Side-chain requirements of a minibinder against an RGS domain-containing protein

The surface covered by the binder was a largely helical face of an RGS domain-containing protein from Neopterygii, with a hydrophobic centre of phenylalanines and leucines bordered by charged side chains and loops. The binder, a 73-residue miniprotein, lay across it with its second and third helices.

Target sequence: MCRELESLPITCLERAKELKALFRSFLQKPDLSISHSHKTDKIRLKMDEPLKWRQSFENLLSNQHGLCLFRAFLVSEFSEENIAFYLACEDYRITKPSSKLSAKAKKIYEEYVCSDAPREVNLDHETKAITKKNLERPSQSCFSLAQEKIYALMEKDCYPRFLKSITYLEISRQVKAG

Starting binder sequence: GREEEREAKLEKLKRLSPRVFRKIKESNGDFGIILLALFRILERQIDRAIKEGASPEVIEVFIEILEEIEEAL

Folding the sequences together gives this model.
Amino acid sequence: MCRELESLPITCLERAKELKALFRSFLQKPDLSISHSHKTDKIRLKMDEPLKWRQSFENLLSNQHGLCLFRAFLVSEFSEENIAFYLACEDYRITKPSSKLSAKAKKIYEEYVCSDAPREVNLDHETKAITKKNLERPSQSCFSLAQEKIYALMEKDCYPRFLKSITYLEISRQVKAG
Amino acid sequence: GREEEREAKLEKLKRLSPRVFRKIKESNGDFGIILLALFRILERQIDRAIKEGASPEVIEVFIEILEEIEEAL
């Protein structure tokens, strides 16, 4: 690990683009065949979920509003690689047909896991070795161990910080008052 | 030059940000509440980026985000 620690931080431009993608996802682009004003009026999501977000990290990550806010929070904390890796592993796990697994596994490994990866996540060397060996015959569970460890890191560190953040407290307060 | 381009984009950002904020505040319901929270995160990132000498390209991305929000409202 003597190479380019300075090259690992995501640039200001890349962070801005990540925020743009998050906002675009939340705002939900209208289908080209449907009026955007009519479609926007029908996109309404429930706000009673912030109490469930506090109940468990699983509830936070499984809710599209909660996940969006948590991702935006992590971008603001320079810690978005962990959630990005977690989500890439979720997409990998449900990938069909199985013939696509090998290419996806290589891409995830090169982006997040190998030494000097551009968005390297913090994994112990044993977990990295197991994950690398799994690439020889990729299965749906190729990243399961690595994903579990990254989930635990986020649950122990980032999740409590989110629940104490102005972001979460403001939303939780507004739902209670309404 | 490049500094003049940066200043022009900053001026546009300064006009756009409060306008978008007002439109968000006029939104009601769960959508408006979430969007306001996201906007506050965005605001802090814009302020940080400007203090750190954000390039015209970075400022342009922020402008694009604000324009997309305004268009959705």
């Amino acid at each position: 690990m003597c190479r380019e620690l300075e090259s690992l931080p995501i640039t200001c431009l890349e962070r801005a683009k990540e925020l743009k993608a998050l906002f675009r996802s939340f705002l939900q682009k209208p289908d080209l065949s449907i009026s955007h004003s009519h479609k926007t009026d029908k996109i309404r999501l429930k706000m009673d979920e912030p109490l469930k977000w506090r109940q468990s990290f699983e509830n936070l990550l499984s809710n599209q509003h909660g996940l969006c806010l948590f991702r935006a929070f992590l971008v603001s904390e320079f810690s978005e690689e962990n959630i990005a890796f977690y989500l890439a592993c979720e997409d990998y796990r449900i990938t069909k047909p199985s013939s696509k697994l090998s290419a996806k596994a290589k891409k995830i490994y090169e982006e997040y896991v190998c030494s000097d990866a551009p968005r390297e996540v913090n994994l112990d060397h044993e977990t990295k070795a197991i994950t690398k060996k799994n690439l020889e015959r990729p299965s749906q569970s190729c990243f399961s161990l690595a994903q579990e460890k990254i989930y635990a890191l986020m649950e122990k560190d980032c999740y409590p910080r989110f629940l104490k953040s102005i972001t979460y407290l403001e939303i939780s307060r507004q739902v209670k008052a309404g | 030059g490049r500094e003049e381009e940066r200043e022009a984009k900053l001026e546009k950002l300064k006009r756009l940000s409060p306008r978008v904020f007002r439109k968000i505040k006029e939104s009601n319901g769960d959508f408006g509440i979430i969007l306001l929270a996201l906007f506050r995160i965005l605001e802090r990132q814009i302020d940080r980026a400007i203090k750190e000498g954000a390039s015209p390209e970075v400022i342009e991305v922020f402008i694009e985000i604000l324009e997309e929000i305004e268009e959705a409202l």

At the outset, binder helix 2 covered target Phe23, Phe26 and Leu69, running from the target loop around Lys46 to target Phe78. Helix 3 followed the target from Cys12 to Leu27, forming salt bridges with its Lys20 and Arg24. All structures and binding outcomes described here came from computation, and none from experiment. Each variant was built on and compared with the working design, the best so far, which was initially the starting binder.

1. Swapping Ile41 to Val and Val61 to Arg gave a variant that ranked far worse than the starting design. Ile41 had rested on target Ala72, and Val61 on target Ala16, Lys17 and Lys20. The variant could not be placed reliably, so its contacts were unknown. An arginine beside those lysines may have been repelled, although the shortening at position 41 could also have contributed. Neither swap was kept.

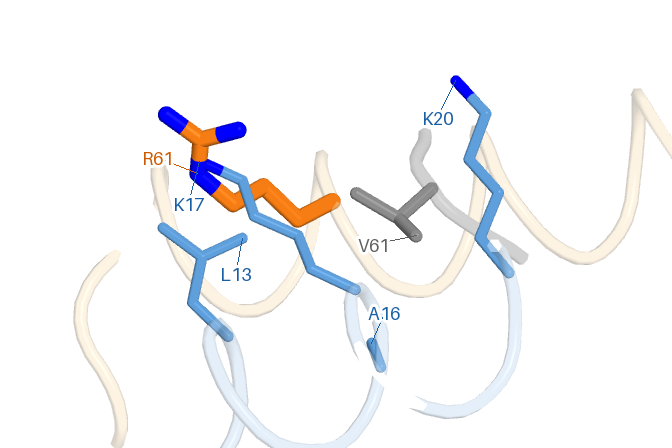
Val61 to Arg, overlaid on the earlier pose near target Leu13, Ala16, Lys17 and Lys20, with the old side chain gray, the new one orange and target residues blue. In every panel, a dashed line is a polar contact in that particular model; the description keeps to bonds found in a majority of the models.

2. With Ile33 to Val and Ile69 to Met, predicted affinity was essentially unchanged. Val33 retained target Ile171 and exchanged target Gln174 for Leu45, while Met69 reached target Leu27 as well as Phe23. Elsewhere, binder Arg44 gained a hydrogen bond to target Thr167, and binder Leu35 lost target Phe23. These conservative swaps appeared to redistribute contacts without net benefit, and the starting design stayed in place.

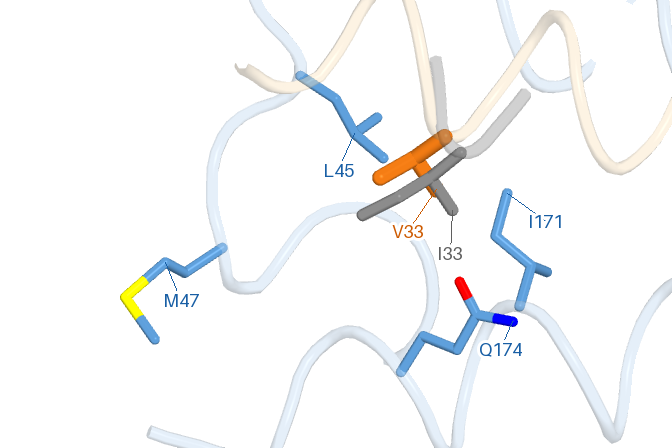
Ile33 to Val, with target Leu45, Met47, Ile171 and Gln174.

3. The variant carrying Leu36 to Ala and Phe62 to Ala scored far below the working design and was dropped. Leu36 had only grazed target Gln174, and Phe62 had lain against target Ala16. No dependable pose emerged afterwards. Such sparse contacts hardly explained the loss; the larger side chains may also have supported the binder's own fold.

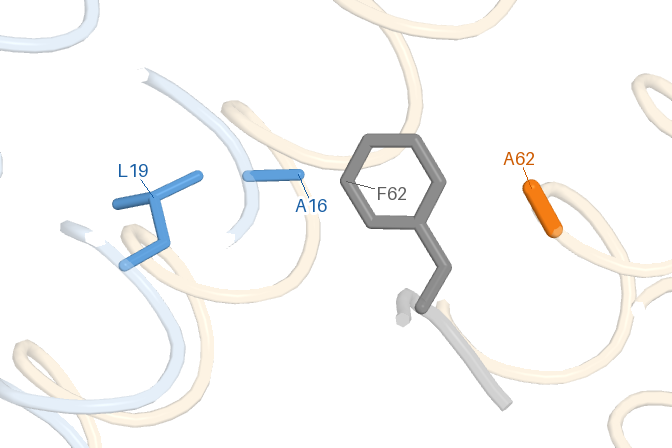
Phe62 to Ala, overlaid on the earlier pose beside target Ala16 and Leu19.

4. Leu35 to Val together with Leu42 to Phe was predicted to weaken binding greatly. Leu35 had touched target Phe23 and Phe26, whereas valine reached only Phe26. Position 42 stayed on target Phe23, but binder Ile34 lost target Leu69. Shortening one side chain while enlarging another plausibly disturbed the seating of helix 2, and both leucines were retained.

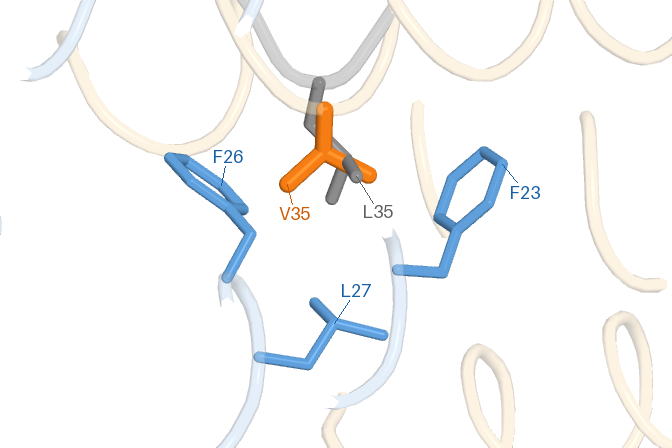
Leu35 to Val, with target Phe23, Phe26 and Leu27.

5. Predicted affinity was much lower after Phe31 to Trp and Glu68 to Phe. Phe31 had covered target Phe26 and Leu27, and Glu68 had formed a salt bridge with target Arg24. Neither replacement held a stable contact, and the binder shifted on the target. The bulkier ring, the lost charge pair or both could have been responsible, and the variant was discarded.

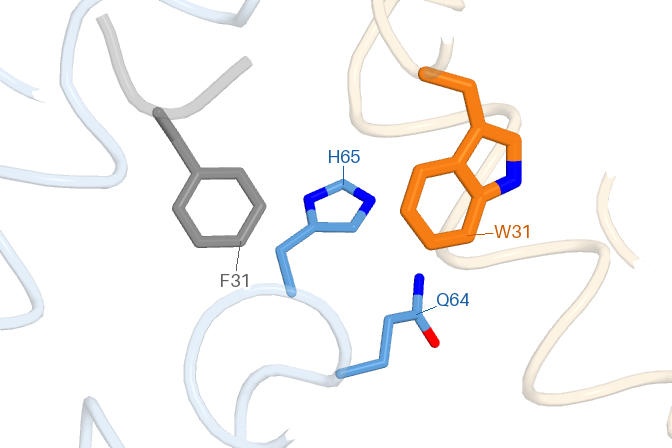
Phe31 to Trp near target Gln64 and His65, with the old binder overlaid on the new pose.

6. Combining Phe31 to Leu with Ile34 to Leu left the ranking about level, and the working design was unchanged. Leu31 kept target Phe26 but gave up Leu27. Leu34 remained on target Phe26 and His65 while trading Leu69 for Ile171. An aromatic ring thus seemed dispensable at position 31, at least in this pairing.

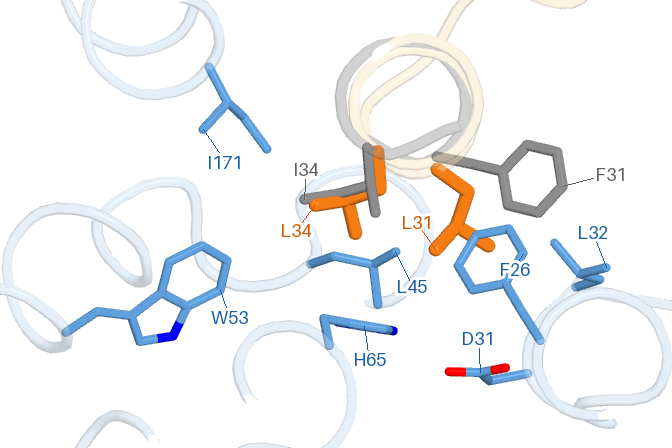
Ile34 to Leu and Phe31 to Leu, with target residues including Phe26, Trp53, His65 and Ile171.

7. Ile33 to Arg with Val58 to Phe ranked far worse and was set aside. Ile33 had contacted target Ile171 and Gln174, and Val58 target Cys12 and Leu13, but the variant had no trustworthy placement. A charge at a largely nonpolar contact, or a large ring where valine had fitted, may have prevented close approach.

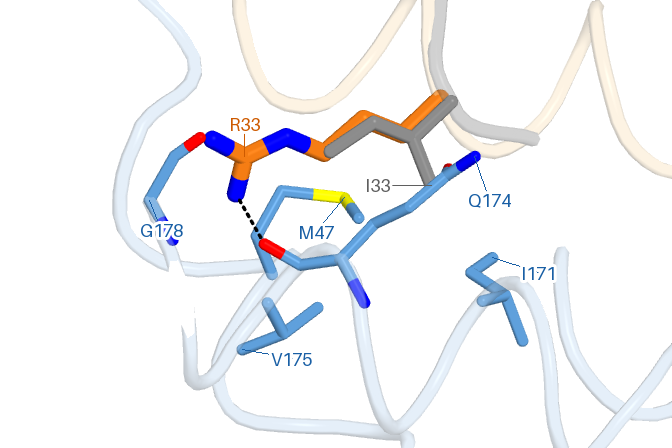
Ile33 to Arg, with target Met47, Ile171, Gln174, Val175 and Gly178.

8. The pairing of Asp30 to Glu and Ile33 to Val scored above the working design. Asp30 had simply leaned on target Leu45 and Lys46; Glu30 preserved those contacts and added hydrogen bonds to the backbone of target Leu45, Lys46 and Met47. Val33 held the same partners as isoleucine, while binder Arg40 lost its salt bridge to target Glu170. Glutamate's extra methylene probably brought the carboxylate within reach of the loop, although neither swap was tested alone. Both entered the working design.

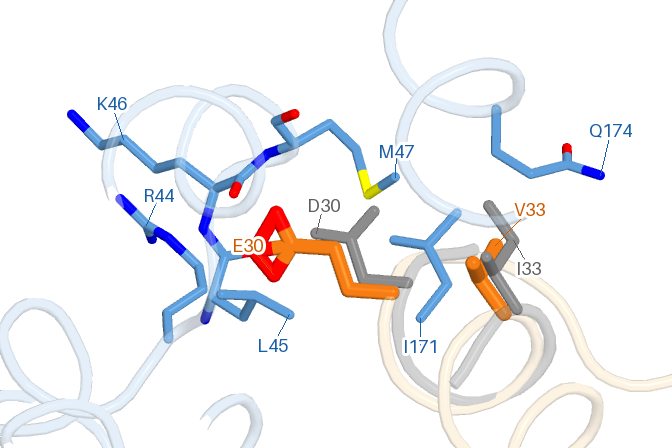
Asp30 to Glu and Ile33 to Val, with target Arg44, Leu45, Lys46, Met47, Ile171 and Gln174.

9. Changing Leu35 to Asp and Arg48 to Gln lowered predicted affinity sharply. Asp35 kept target Phe26 but lost Phe23, and binder Phe31 and Ile34 also came away from target Phe26. Arg48 had hydrogen-bonded to the backbone of target Ser76 and lain against Phe78, whereas glutamine found no lasting partner. Burying a carboxylate among aromatic rings is generally costly, which may have compounded that loss. The swaps were not carried forward.

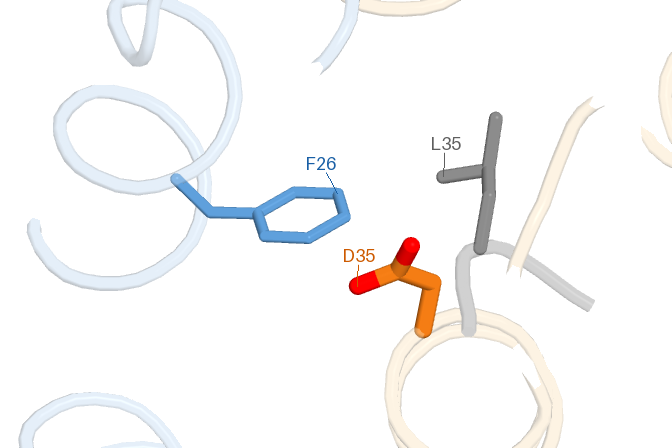
Leu35 to Asp beside target Phe26, with the old binder overlaid on the new pose.

10. A variant with Glu30 to Asp and Arg48 to Gln ranked worse than the working design, which was retained. Asp30 touched target Lys46 and Met47 without the backbone hydrogen bonds, and Gln48 lost target Ser76 and only brushed Phe78. The salt bridge from binder Arg40 to target Glu170 returned but did not make up the difference. Backbone bonds at the two ends of helix 2 therefore seemed, together, to matter more.

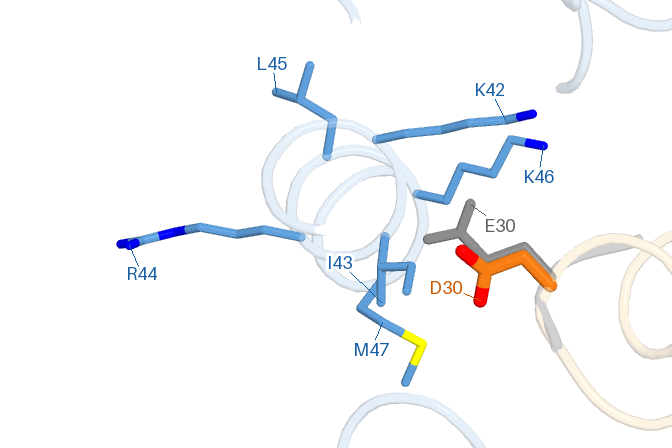
Glu30 to Asp, with the target segment from Lys42 to Met47.

11. Leu38 to Met and Ile69 to Thr were jointly predicted to strengthen binding. Leu38 had sat among target Phe23, Phe26, Cys68 and Leu69; methionine kept these and extended to target Leu22 and Ala72. Thr69 remained on target Leu27 but left Phe23, while binder Glu30 now bonded to the backbone of target Asp48 and Glu49. A flexible, unbranched side chain may have filled the central pocket more fully, though its contribution was not separated from that of threonine. This variant became the working design.

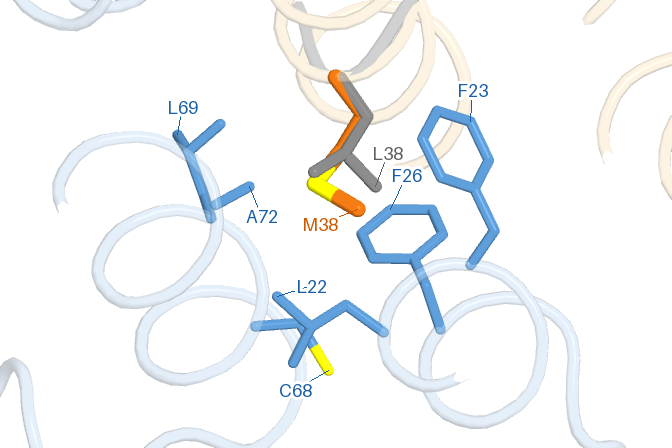
Leu38 to Met, with target Leu22, Phe23, Phe26, Cys68, Leu69 and Ala72.

12. After Glu30 to Gly and Met38 to Arg, the binder scored far below the working design. No credible pose was obtained. Glycine had no side chain with which to hold the target loop, and arginine brought a charge to the position that had filled the hydrophobic pocket. Either could have accounted for the result, and neither was adopted.

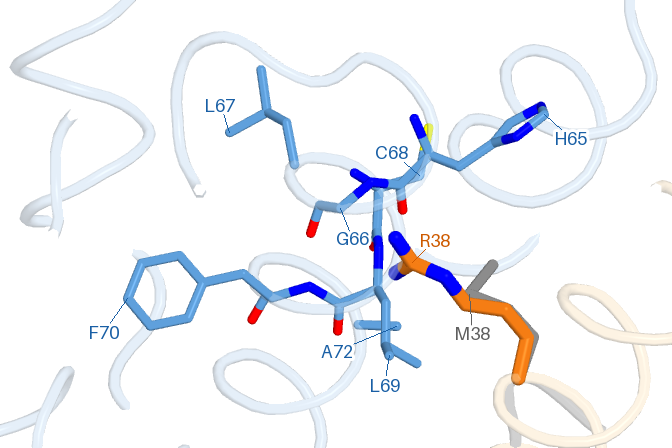
Met38 to Arg, overlaid on the earlier pose near target residues including His65, Cys68, Leu69 and Ala72.

13. Reverting Glu30 to Asp and Met38 to Leu gave lower predicted affinity, so the working design stood. Leu38 no longer reached target Leu22 or Ala72. Asp30 bonded to the backbone of target Leu45, Lys46 and Met47, in place of Asp48 and Glu49. Aspartate could therefore engage the loop too, and reach alone was an incomplete explanation for position 30. The comparison favored Glu30 and Met38 as a pair.

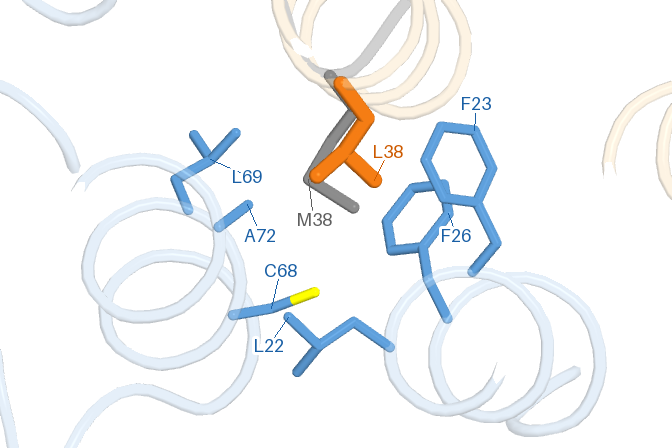
Met38 to Leu, with target Leu22, Phe23, Phe26, Cys68, Leu69 and Ala72.

14. Phe39 to Asp with Arg44 to Tyr was predicted to weaken binding severely and was rejected. Phe39 had made only glancing contact with target Phe23, and binder Arg44 had hydrogen-bonded to target Thr167. The variant's position on the target was uncertain. Possible causes included the loss of that bond, an acid near the hydrophobic centre and poorer packing within the binder.

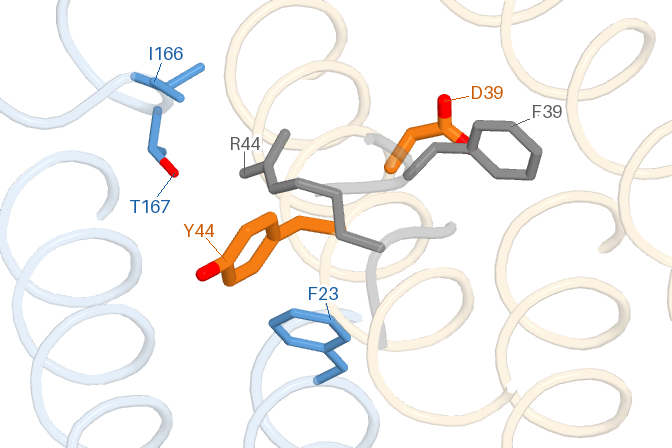
Arg44 to Tyr and Phe39 to Asp, with target Phe23, Ile166 and Thr167.

15. The swaps Glu30 to Trp and Ala37 to Asn produced a variant that ranked far worse and was not kept. Trp30 spread over target Lys46, Ile171 and Val175 and hydrogen-bonded to target Glu49 and His65, replacing glutamate's backbone bonds. Asn37 kept target Ile171, but both it and binder Met38 lost target Leu69, and binder Ile34 lost target Trp53. New contacts at the rim apparently could not offset looser packing at the centre.

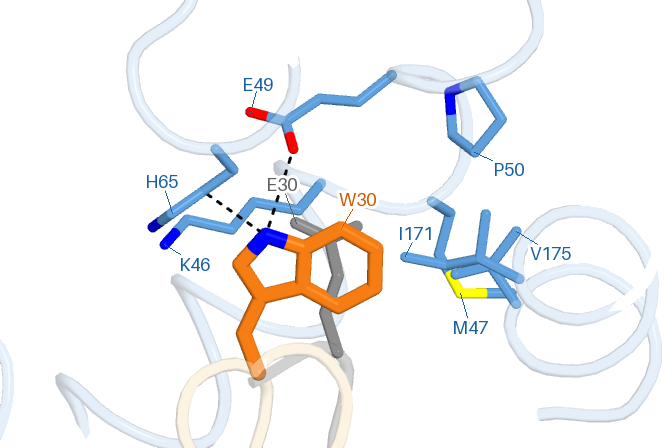
Glu30 to Trp, with target Lys46, Met47, Glu49, Pro50, His65, Ile171 and Val175.

The best design overall was variant 11, which carried Asp30 to Glu, Ile33 to Val, Leu38 to Met and Ile69 to Thr. It ranked better than the starting binder, and its interface was predicted with confidence.

Final binder sequence: GREEEREAKLEKLKRLSPRVFRKIKESNGEFGVILLAMFRILERQIDRAIKEGASPEVIEVFIEILEETEEAL

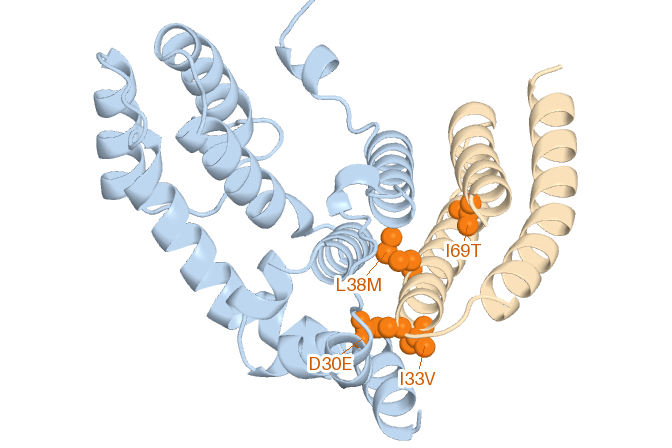
The final complex, with the target pale blue, the binder pale orange and side chains that differ from the start as orange spheres.

The predictions favored a closely fitted hydrophobic centre on binder helix 2: methionine at position 38, aliphatic side chains at 33, 34, 35, 41 and 42, alanine at 37, and phenylalanine or leucine at 31. Around it, they favored long polar side chains, with binder Glu30 and Arg48 holding the target backbone and binder Arg44 reaching target Thr167. On helix 3, the preferred design kept compact valines at 58 and 61, hydrophobic residues at 62 and 65, and glutamates at 64 and 68 facing target Lys20 and Arg24, while accommodating threonine at 69. Because swaps came in pairs, these individual preferences remained inferences. The predictions argued against placing charge on nonpolar contacts or beside like charge, adding bulky rings where smaller side chains already fitted, and trimming large hydrophobic residues to alanine.